# Shaping a minibinder against a Thermodesulfobacteriota methylase

A loop phenylalanine, flanked by a proline and a lysine, marked the site on the target, a Thermodesulfobacteriota methylase involved in ubiquinone/menaquinone biosynthesis. All structures and outcomes here were computed rather than measured, and real binding may differ.

Target sequence: MYKISPYQNYAKQYDQWFDENRQVYEAELRAVRSFIPERLCGLEIGAGTGRFAAPLGIQIGIEPVESMRKIARQRGVDVLGGQAECLPFKDSSFELVLMVTVICFVNDIYKTFTESYRVLSDGGTIVIGMIDSGSPLGQTYLKHKQNSLFYKQATFYSVDQILEIMREAGFTDFSFRQTIFNDISGITDSEIVSTGYEKGLFAVIHGKKN

Starting 77-residue minibinder: MREYETEDRILELFRDEDGDYVVLVYSKKTGRLVAVAILSPNGKIVAIFYLSKNSRRRFVGKFDSVEEFWEDVKKRL

Predicted structure:
Amino acid sequence: MYKISPYQNYAKQYDQWFDENRQVYEAELRAVRSFIPERLCGLEIGAGTGRFAAPLGIQIGIEPVESMRKIARQRGVDVLGGQAECLPFKDSSFELVLMVTVICFVNDIYKTFTESYRVLSDGGTIVIGMIDSGSPLGQTYLKHKQNSLFYKQATFYSVDQILEIMREAGFTDFSFRQTIFNDISGITDSEIVSTGYEKGLFAVIHGKKN
Amino acid sequence: MREYETEDRILELFRDEDGDYVVLVYSKKTGRLVAVAILSPNGKIVAIFYLSKNSRRRFVGKFDSVEEFWEDVKKRL
Repeated sequence: MYKISPYQNYAKQYDQWFDENRQVYEAELRAVRSFIPERLCGLEIGAGTGRFAAPLGIQIGIEPVESMRKIARQRGVDVLGGQAECLPFKDSSFELVLMVTVICFVNDIYKTFTESYRVLSDGGTIVIGMIDSGSPLGQTYLKHKQNSLFYKQATFYSVDQILEIMREAGFTDFSFRQTIFNDISGITDSEIVSTGYEKGLFAVIHGKKN
Repeated sequence: MREYETEDRILELFRDEDGDYVVLVYSKKTGRLVAVAILSPNGKIVAIFYLSKNSRRRFVGKFDSVEEFWEDVKKRL
């Protein structure tokens, strides 16, 4: 995750964003939660400050940025240092792998999904939350990412690009949710969560290791 | 890198990229990760034990060496 230097310096500002944009965060969390079974042995890769792992009851996280890990630990998430491309876990260690807004920052997306597949048990679940470049708002983010403190270094993928990579890694049985259909600055009420992708800024992919 | 086995567990001790010592605890029966313990460079520990899907246990302590930390984790299993 070498594309993450702003997070090293601005972890508190990153975390505050979720409080300042509560309706966006809650919509994203609802979309992800719709695919998270109760009480699984789970891992969040790129756990950040623990804003998803904590409320979802995901026990273990990987986060390379020390300042982010400290905040996540204060939130009660058990986070190790490490890289998405080389996870320190044995094969089949987890029933669930979650990645939220992390795939845009990894250096080797193919190895990231290969490692995710490796550490999942047979019948395990993968859930990916992502900025969908195939959506109208996602195209706006792509065009203006140079003005973003946190997204300047990001590579924004479409859901179709991620699906191809996930299939190559061996994942099957895909399902989708999407949310954030309006400009973030105008969101004052709950955003809906719907099926599919390519219309909402935030997409969630559910897949299986069979 | 150190390994330790009990009748039903495998423990692995390693040092992560930031210099923290990490113990991973696996079930031999299922192969799944059931506990993690972390010792930071400042000697603080946040030890987290999952004994299955039932609960988390947290322990906070201070250790003068990785050897003390390792022996303590082994004792708690």

The binder laid its strands across the target's Ile60, Leu80 and Phe89, with salt bridges around them. Each candidate was made from, and compared with, the best design so far, called the template.

## The sheet facing target Phe89 and Leu80

The first candidate changed binder leucine 24, which rested against target Phe89, to valine. Our model suggested that recognition of the target was essentially unaffected, and the template stayed. Val24 still reached Phe89, so a shorter hydrophobic side chain apparently sufficed.

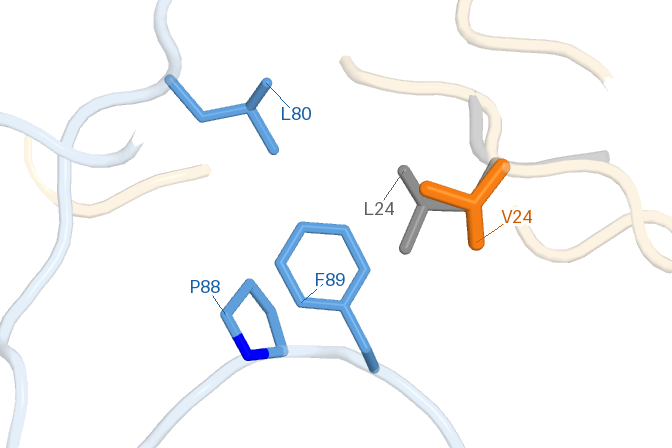
Leucine 24 to valine, with the old side chain gray, the new one orange and target Leu80, Pro88 and Phe89 blue. Each close-up shows one of several predicted models, with close polar atoms joined by dashes; only those that persist from model to model count as bonds in the text.

The next candidate combined tyrosine 26 to aspartate, isoleucine 38 to aspartate and arginine 56 to lysine. On the target, the tyrosine had hydrogen-bonded to the Lys90 backbone, the isoleucine had covered Leu80, and the arginine had touched Gln59 and paired with Asp78. The replacements were predicted to render the binder far less potent and were dropped. No reliable pose emerged. Placing carboxylates near hydrophobic surface may have been costly, but no single replacement could be blamed.

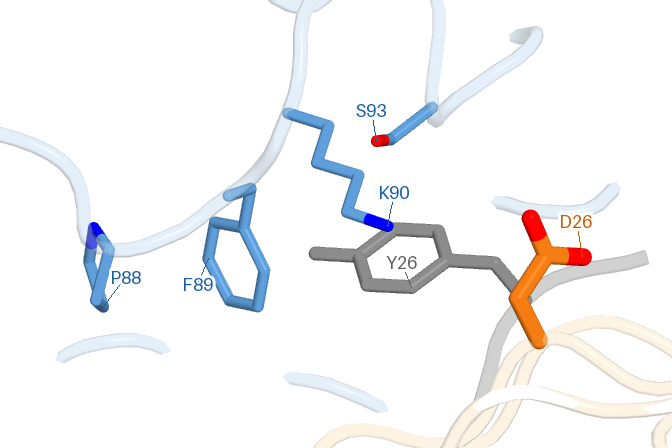
Tyrosine 26 to aspartate beside target Pro88, Phe89, Lys90 and Ser93.

## The loop near target Arg69 and the outer strands

Binder aspartate 18, salt-bridged to target Arg69, was changed to glycine. In the prediction this strongly favored complex formation, and the candidate became the template. Gly18 only grazed the target, but binder Glu17 now met target Gly82, and binder Ile38 met target Asp78. Glycine's backbone freedom may have let the loop settle, outweighing the lost salt bridge.

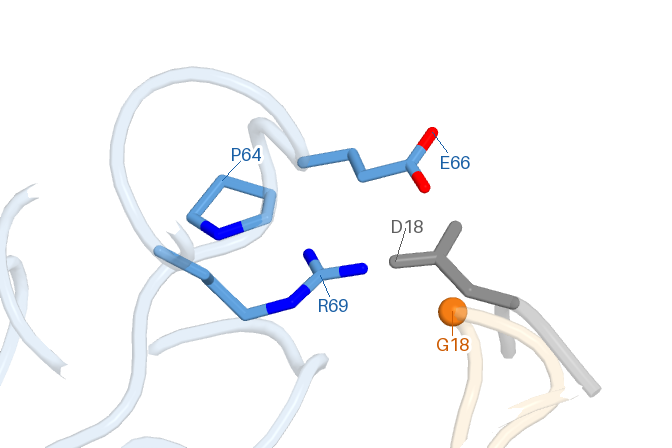
Aspartate 18 to glycine near target Pro64, Glu66 and Arg69.

Arginine 57 to glutamate reversed a binder charge that had no lasting contact with the target. With this replacement the modelled complex held about as before, so the template was retained. The glutamate found no partner either, which probably explained the indifference.

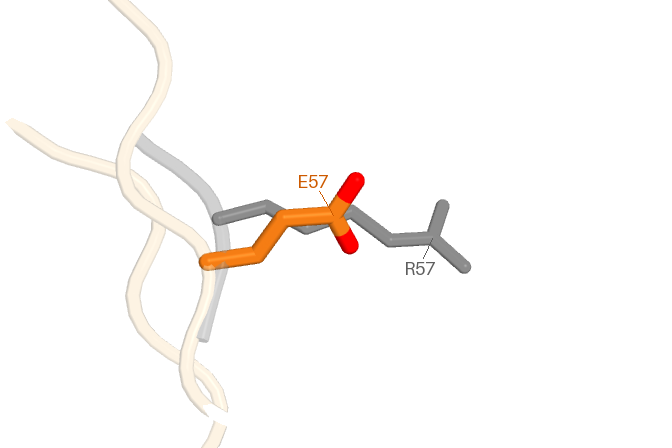
Arginine 57 to glutamate, with no target residue near enough to draw.

Isoleucine 48 to asparagine altered another binder position without a steady partner. If adopted, it was expected merely to match the template, and it was set aside. Asn48 stayed off the target, and a new salt bridge from binder Lys53 to target Glu95 brought no evident benefit.

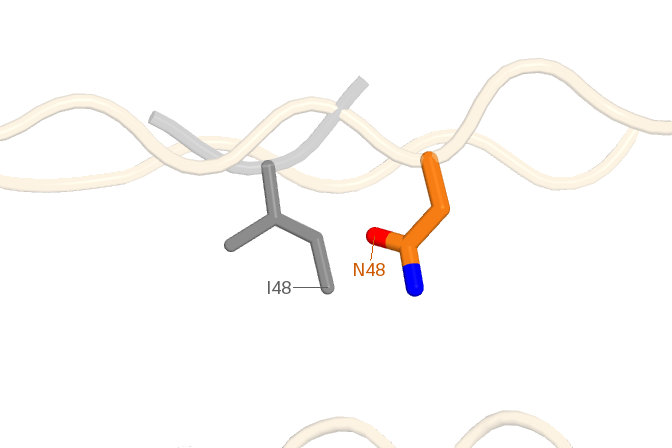
Isoleucine 48 to asparagine, with the old binder overlaid on the new pose and no target residue within drawing range.

## Beside target Lys90

Binder tyrosine 26, which lay along target Lys90 and bonded to its backbone, was changed to tryptophan. The computed verdict was much worse binding, and tyrosine stayed. Trp26 touched target Phe89, Lys90 and Ser93 but lacked the hydrogen bond, while binder Glu12 stopped packing against that lysine. Tyrosine's hydroxyl, held at the right distance by a smaller ring, seemed to matter more than added surface.

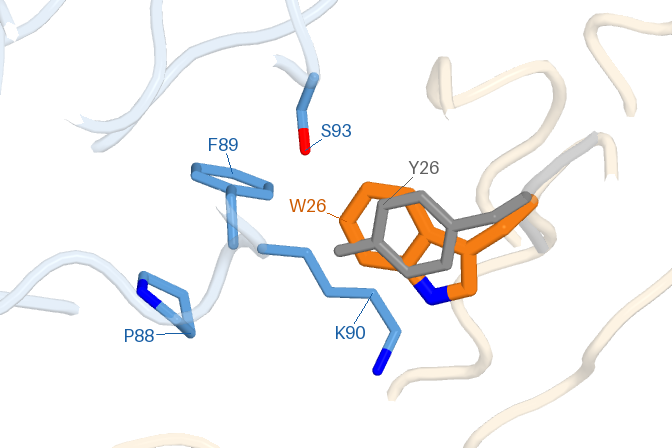
Tyrosine 26 to tryptophan among target Pro88, Phe89, Lys90 and Ser93.

## The strands over target Ile60 and Asp78

Alanine 35 to glycine, valine 36 to tryptophan and valine 46 to isoleucine came together. Of these binder residues, only Val36 had a steady contact, with target Ile60. The model suggested that the set enhanced recognition, and it was carried forward. Trp36 spread over target Gln59, Ile60 and Asp78, hydrogen-bonding to the aspartate, and Ile46 reached target Arg73, although some neighboring contacts were lost. An indole, with its broad face and polar NH, plausibly suited this mixed surface, but its contribution was not isolated.

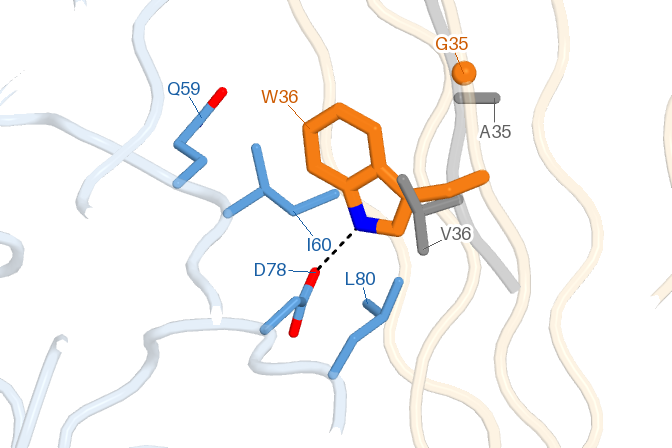
Valine 36 to tryptophan and alanine 35 to glycine, with target Gln59, Ile60, Asp78 and Leu80.

The binder's fifth strand then received isoleucine 45 to alanine, alanine 47 to glycine and tyrosine 50 to phenylalanine. Only Ala47 had consistently touched the target, at Asp78. These replacements were predicted to make the binder more potent, giving a new template. Gly47 nearly lost its contact, while Phe50 met target Cys41. Binder Ile38 and Ile46 gained contact with target Asp78, and binder Ile48 with target Gln59. The combined trimming may have let the sheet sit closer.

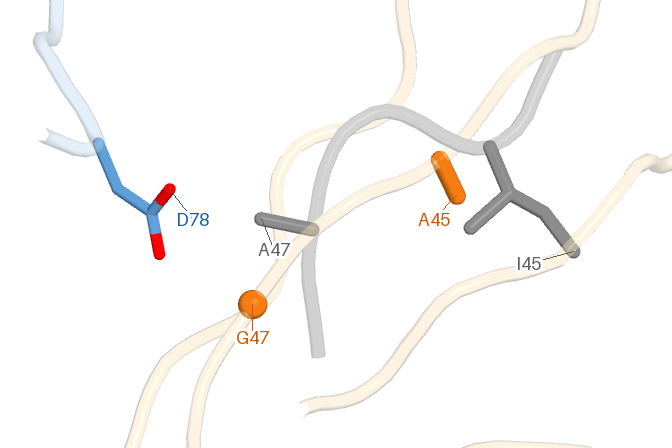
Alanine 47 to glycine and isoleucine 45 to alanine, with target Asp78.

## The polar rim and target Leu80

Another candidate joined aspartate 16 to threonine, arginine 32 to tryptophan and arginine 56 to leucine. Binder Asp16 had hydrogen-bonded to the target's Gly81 backbone, Arg32 had touched target Ser121, and Arg56 had bonded to target Gln59 and the Leu40 backbone. As modelled, the combination likely disfavored complex formation, and it was discarded. Trp32 lay against target Glu95, but Thr16 and Leu56 made only glancing contacts. The lost hydrogen bonds were a plausible cause.

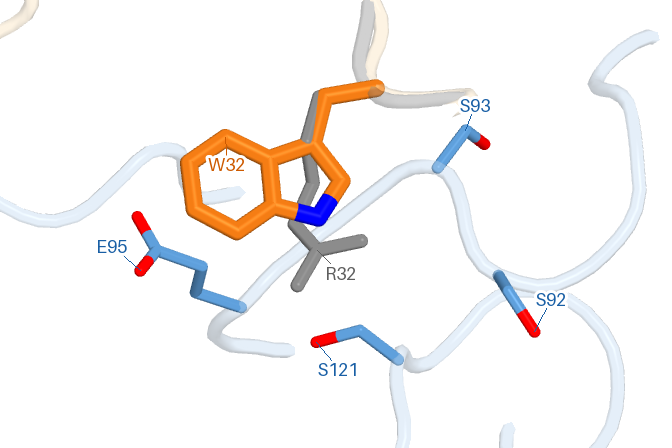
Arginine 32 to tryptophan near target Ser92, Ser93, Glu95 and Ser121.

Valine 22 to alanine shortened a binder side chain resting on target Leu80. The predicted complex remained about as strong, and the template was unchanged. Ala22 scarcely reached the leucine, suggesting that this contact contributed little.

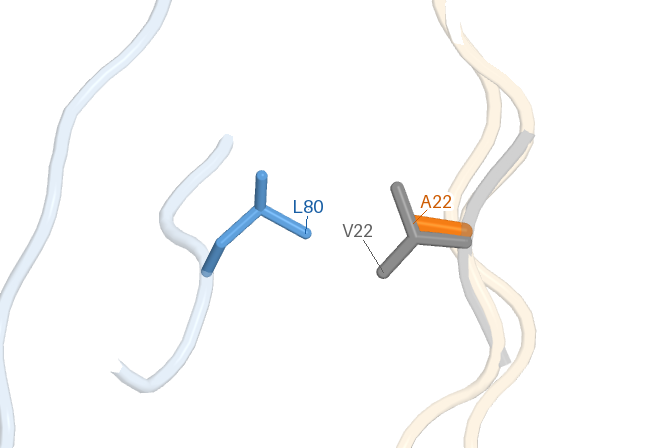
Valine 22 to alanine opposite target Leu80.

## The loops facing target Gly81 and Ser93

Aspartate 16 to alanine, aspartate 20 to methionine and leucine 33 to alanine were tried together. The binder aspartates had held target Gly81 and Arg73, respectively, and the leucine had nestled against target Phe89, Ser93 and Phe94. Had these gone ahead, the template was expected to be by far the better binder, so it stayed. The candidate could not be placed with confidence, perhaps because polar and hydrophobic anchors were removed at once.

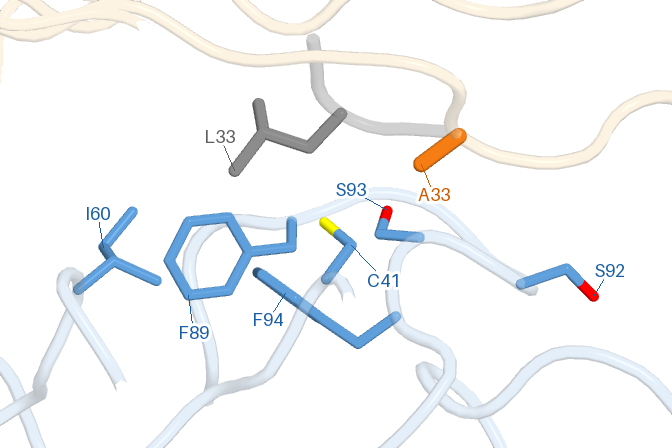
Leucine 33 to alanine amid target Cys41, Ile60, Phe89, Ser93 and Phe94.

Next came glutamate 12 to aspartate, phenylalanine 14 to glutamine and glutamate 17 to methionine. On the target, the original residues had respectively paired with Lys90, covered Pro88, and engaged Gly82 and Gln83. The computed verdict was steady binding, and none was kept. Asp12 lost the salt bridge, and Gln14 bonded to the target's Pro88 backbone. Met17 touched target Tyr2, Pro64 and Gly81 through Gln83, adding a backbone hydrogen bond to Gly81. Gains and losses may have cancelled.

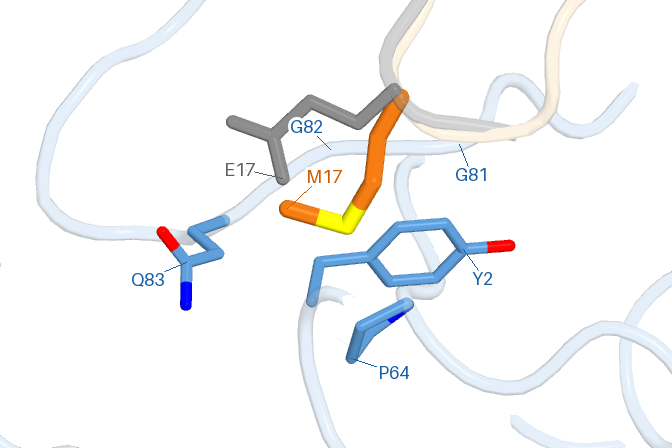
Glutamate 17 to methionine with target Tyr2, Pro64, Gly81, Gly82 and Gln83.

Glycine 31 to glutamine, arginine 32 to isoleucine and isoleucine 48 to threonine followed. The glycine had brushed target Asp91 through Ser93, while the others had touched target Ser121 and Gln59, respectively. Our model suggested little effect on recognition, and the template stood. Gln31 met target Ser92, Ile32 met target Cys41, Ser93 and Phe94, and Thr48 hydrogen-bonded to target Asp78. Binder Leu33, Ile46 and Phe50 all lost some packing, so contacts seemed to have been traded.

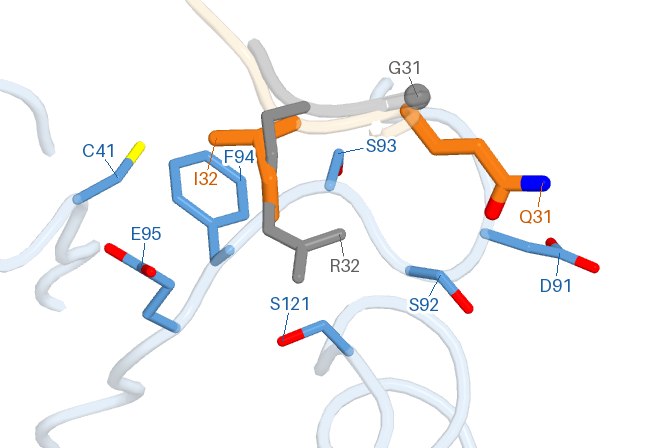
Arginine 32 to isoleucine and glycine 31 to glutamine near target Cys41, Asp91 through Glu95, and Ser121.

Binder leucine 33, seated against target Phe89 and Phe94 and backbone-bonded to target Ser93, was changed to phenylalanine. This was predicted to leave the binder far less potent, and leucine was retained. Phe33 kept those contacts and added target Cys41 and Ile60, yet binder Asp16, Glu17 and Ile46 lost interactions elsewhere. The larger ring may have tilted the binder away from its other supports.

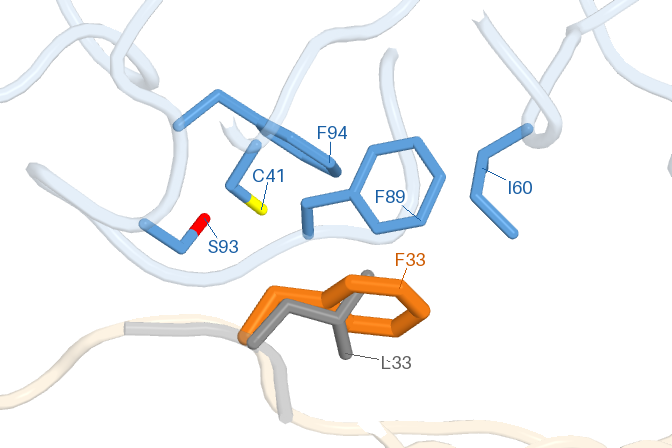
Leucine 33 to phenylalanine among target Cys41, Ile60, Phe89, Ser93 and Phe94.

## Across the sheet from target Arg73 to Phe89

Glutamate 17 to alanine, aspartate 20 to proline and isoleucine 38 to asparagine formed one candidate. On the target, the glutamate had engaged Gly82 and Gln83, the aspartate Arg73, and the isoleucine Asp78 and Leu80. In the model, the set strongly disfavored complex formation and was not adopted. Those contacts largely vanished, as did packing by binder Ile46 and Ile48. Proline may have distorted the strand, and asparagine probably suited Leu80 poorly, though the effects were not separated.

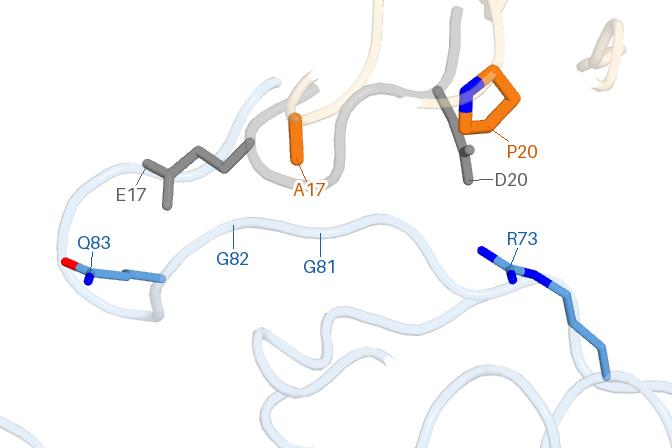
Glutamate 17 to alanine and aspartate 20 to proline, with target Arg73, Gly81, Gly82 and Gln83.

Isoleucine 10 to leucine was combined with leucine 24 to glutamate and leucine 33 to valine. The isoleucine had skimmed target Lys90, and both original leucines had pressed on target Phe89. Owing to these replacements, the complex was predicted to weaken greatly, and the template stayed. With no dependable pose, contacts could not explain the result, although a charge beside Phe89 and a shorter side chain at binder position 33 were reasonable suspects.

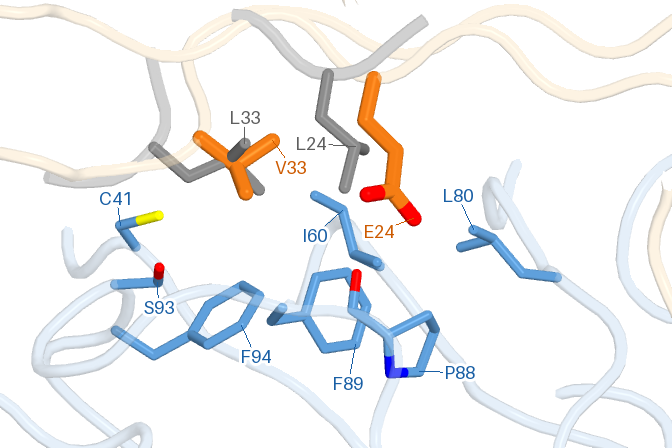
Leucine 33 to valine and leucine 24 to glutamate near target Ile60, Leu80, Phe89 and Phe94.

## The whole interface

The best design carried aspartate 18 to glycine, alanine 35 to glycine, valine 36 to tryptophan, isoleucine 45 to alanine, valine 46 to isoleucine, alanine 47 to glycine and tyrosine 50 to phenylalanine. It had a confidently modelled interface and was predicted to bind far better than the start.

Final sequence: MREYETEDRILELFRDEGGDYVVLVYSKKTGRLVGWAILSPNGKAIGIFFLSKNSRRRFVGKFDSVEEFWEDVKKRL

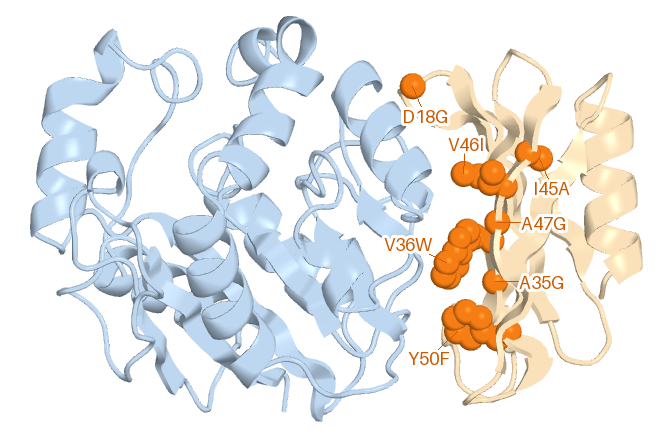
The final complex, with the target pale blue, the binder pale orange and side chains differing from the start as orange spheres.

The predictions favored a closely fitted hydrophobic center. Binder Leu33 sat against target Phe89 and Phe94, leucine or valine served at position 24, Ile38 covered target Leu80, and Tyr26 bonded to the target's Lys90 backbone. Glycine at binder position 18 gave the only gain traced to a single replacement. Trp36, Ile46 and Phe50 were favored within groups that also made neighboring residues smaller.

At the rim, the favored designs kept binder Asp16 for target Gly81, Asp20 for target Arg73, and Arg56 for target Leu40 and Gln59, though these were tested only in combinations. Binder positions 22, 48 and 57 tolerated the replacements tried. The predictions argued against larger rings at positions 26 and 33 and, less directly, against shortening residue 33, putting proline at 20, or placing charged or polar side chains at 24 and 38. Added contacts were not enough when they cost the binder its fit elsewhere.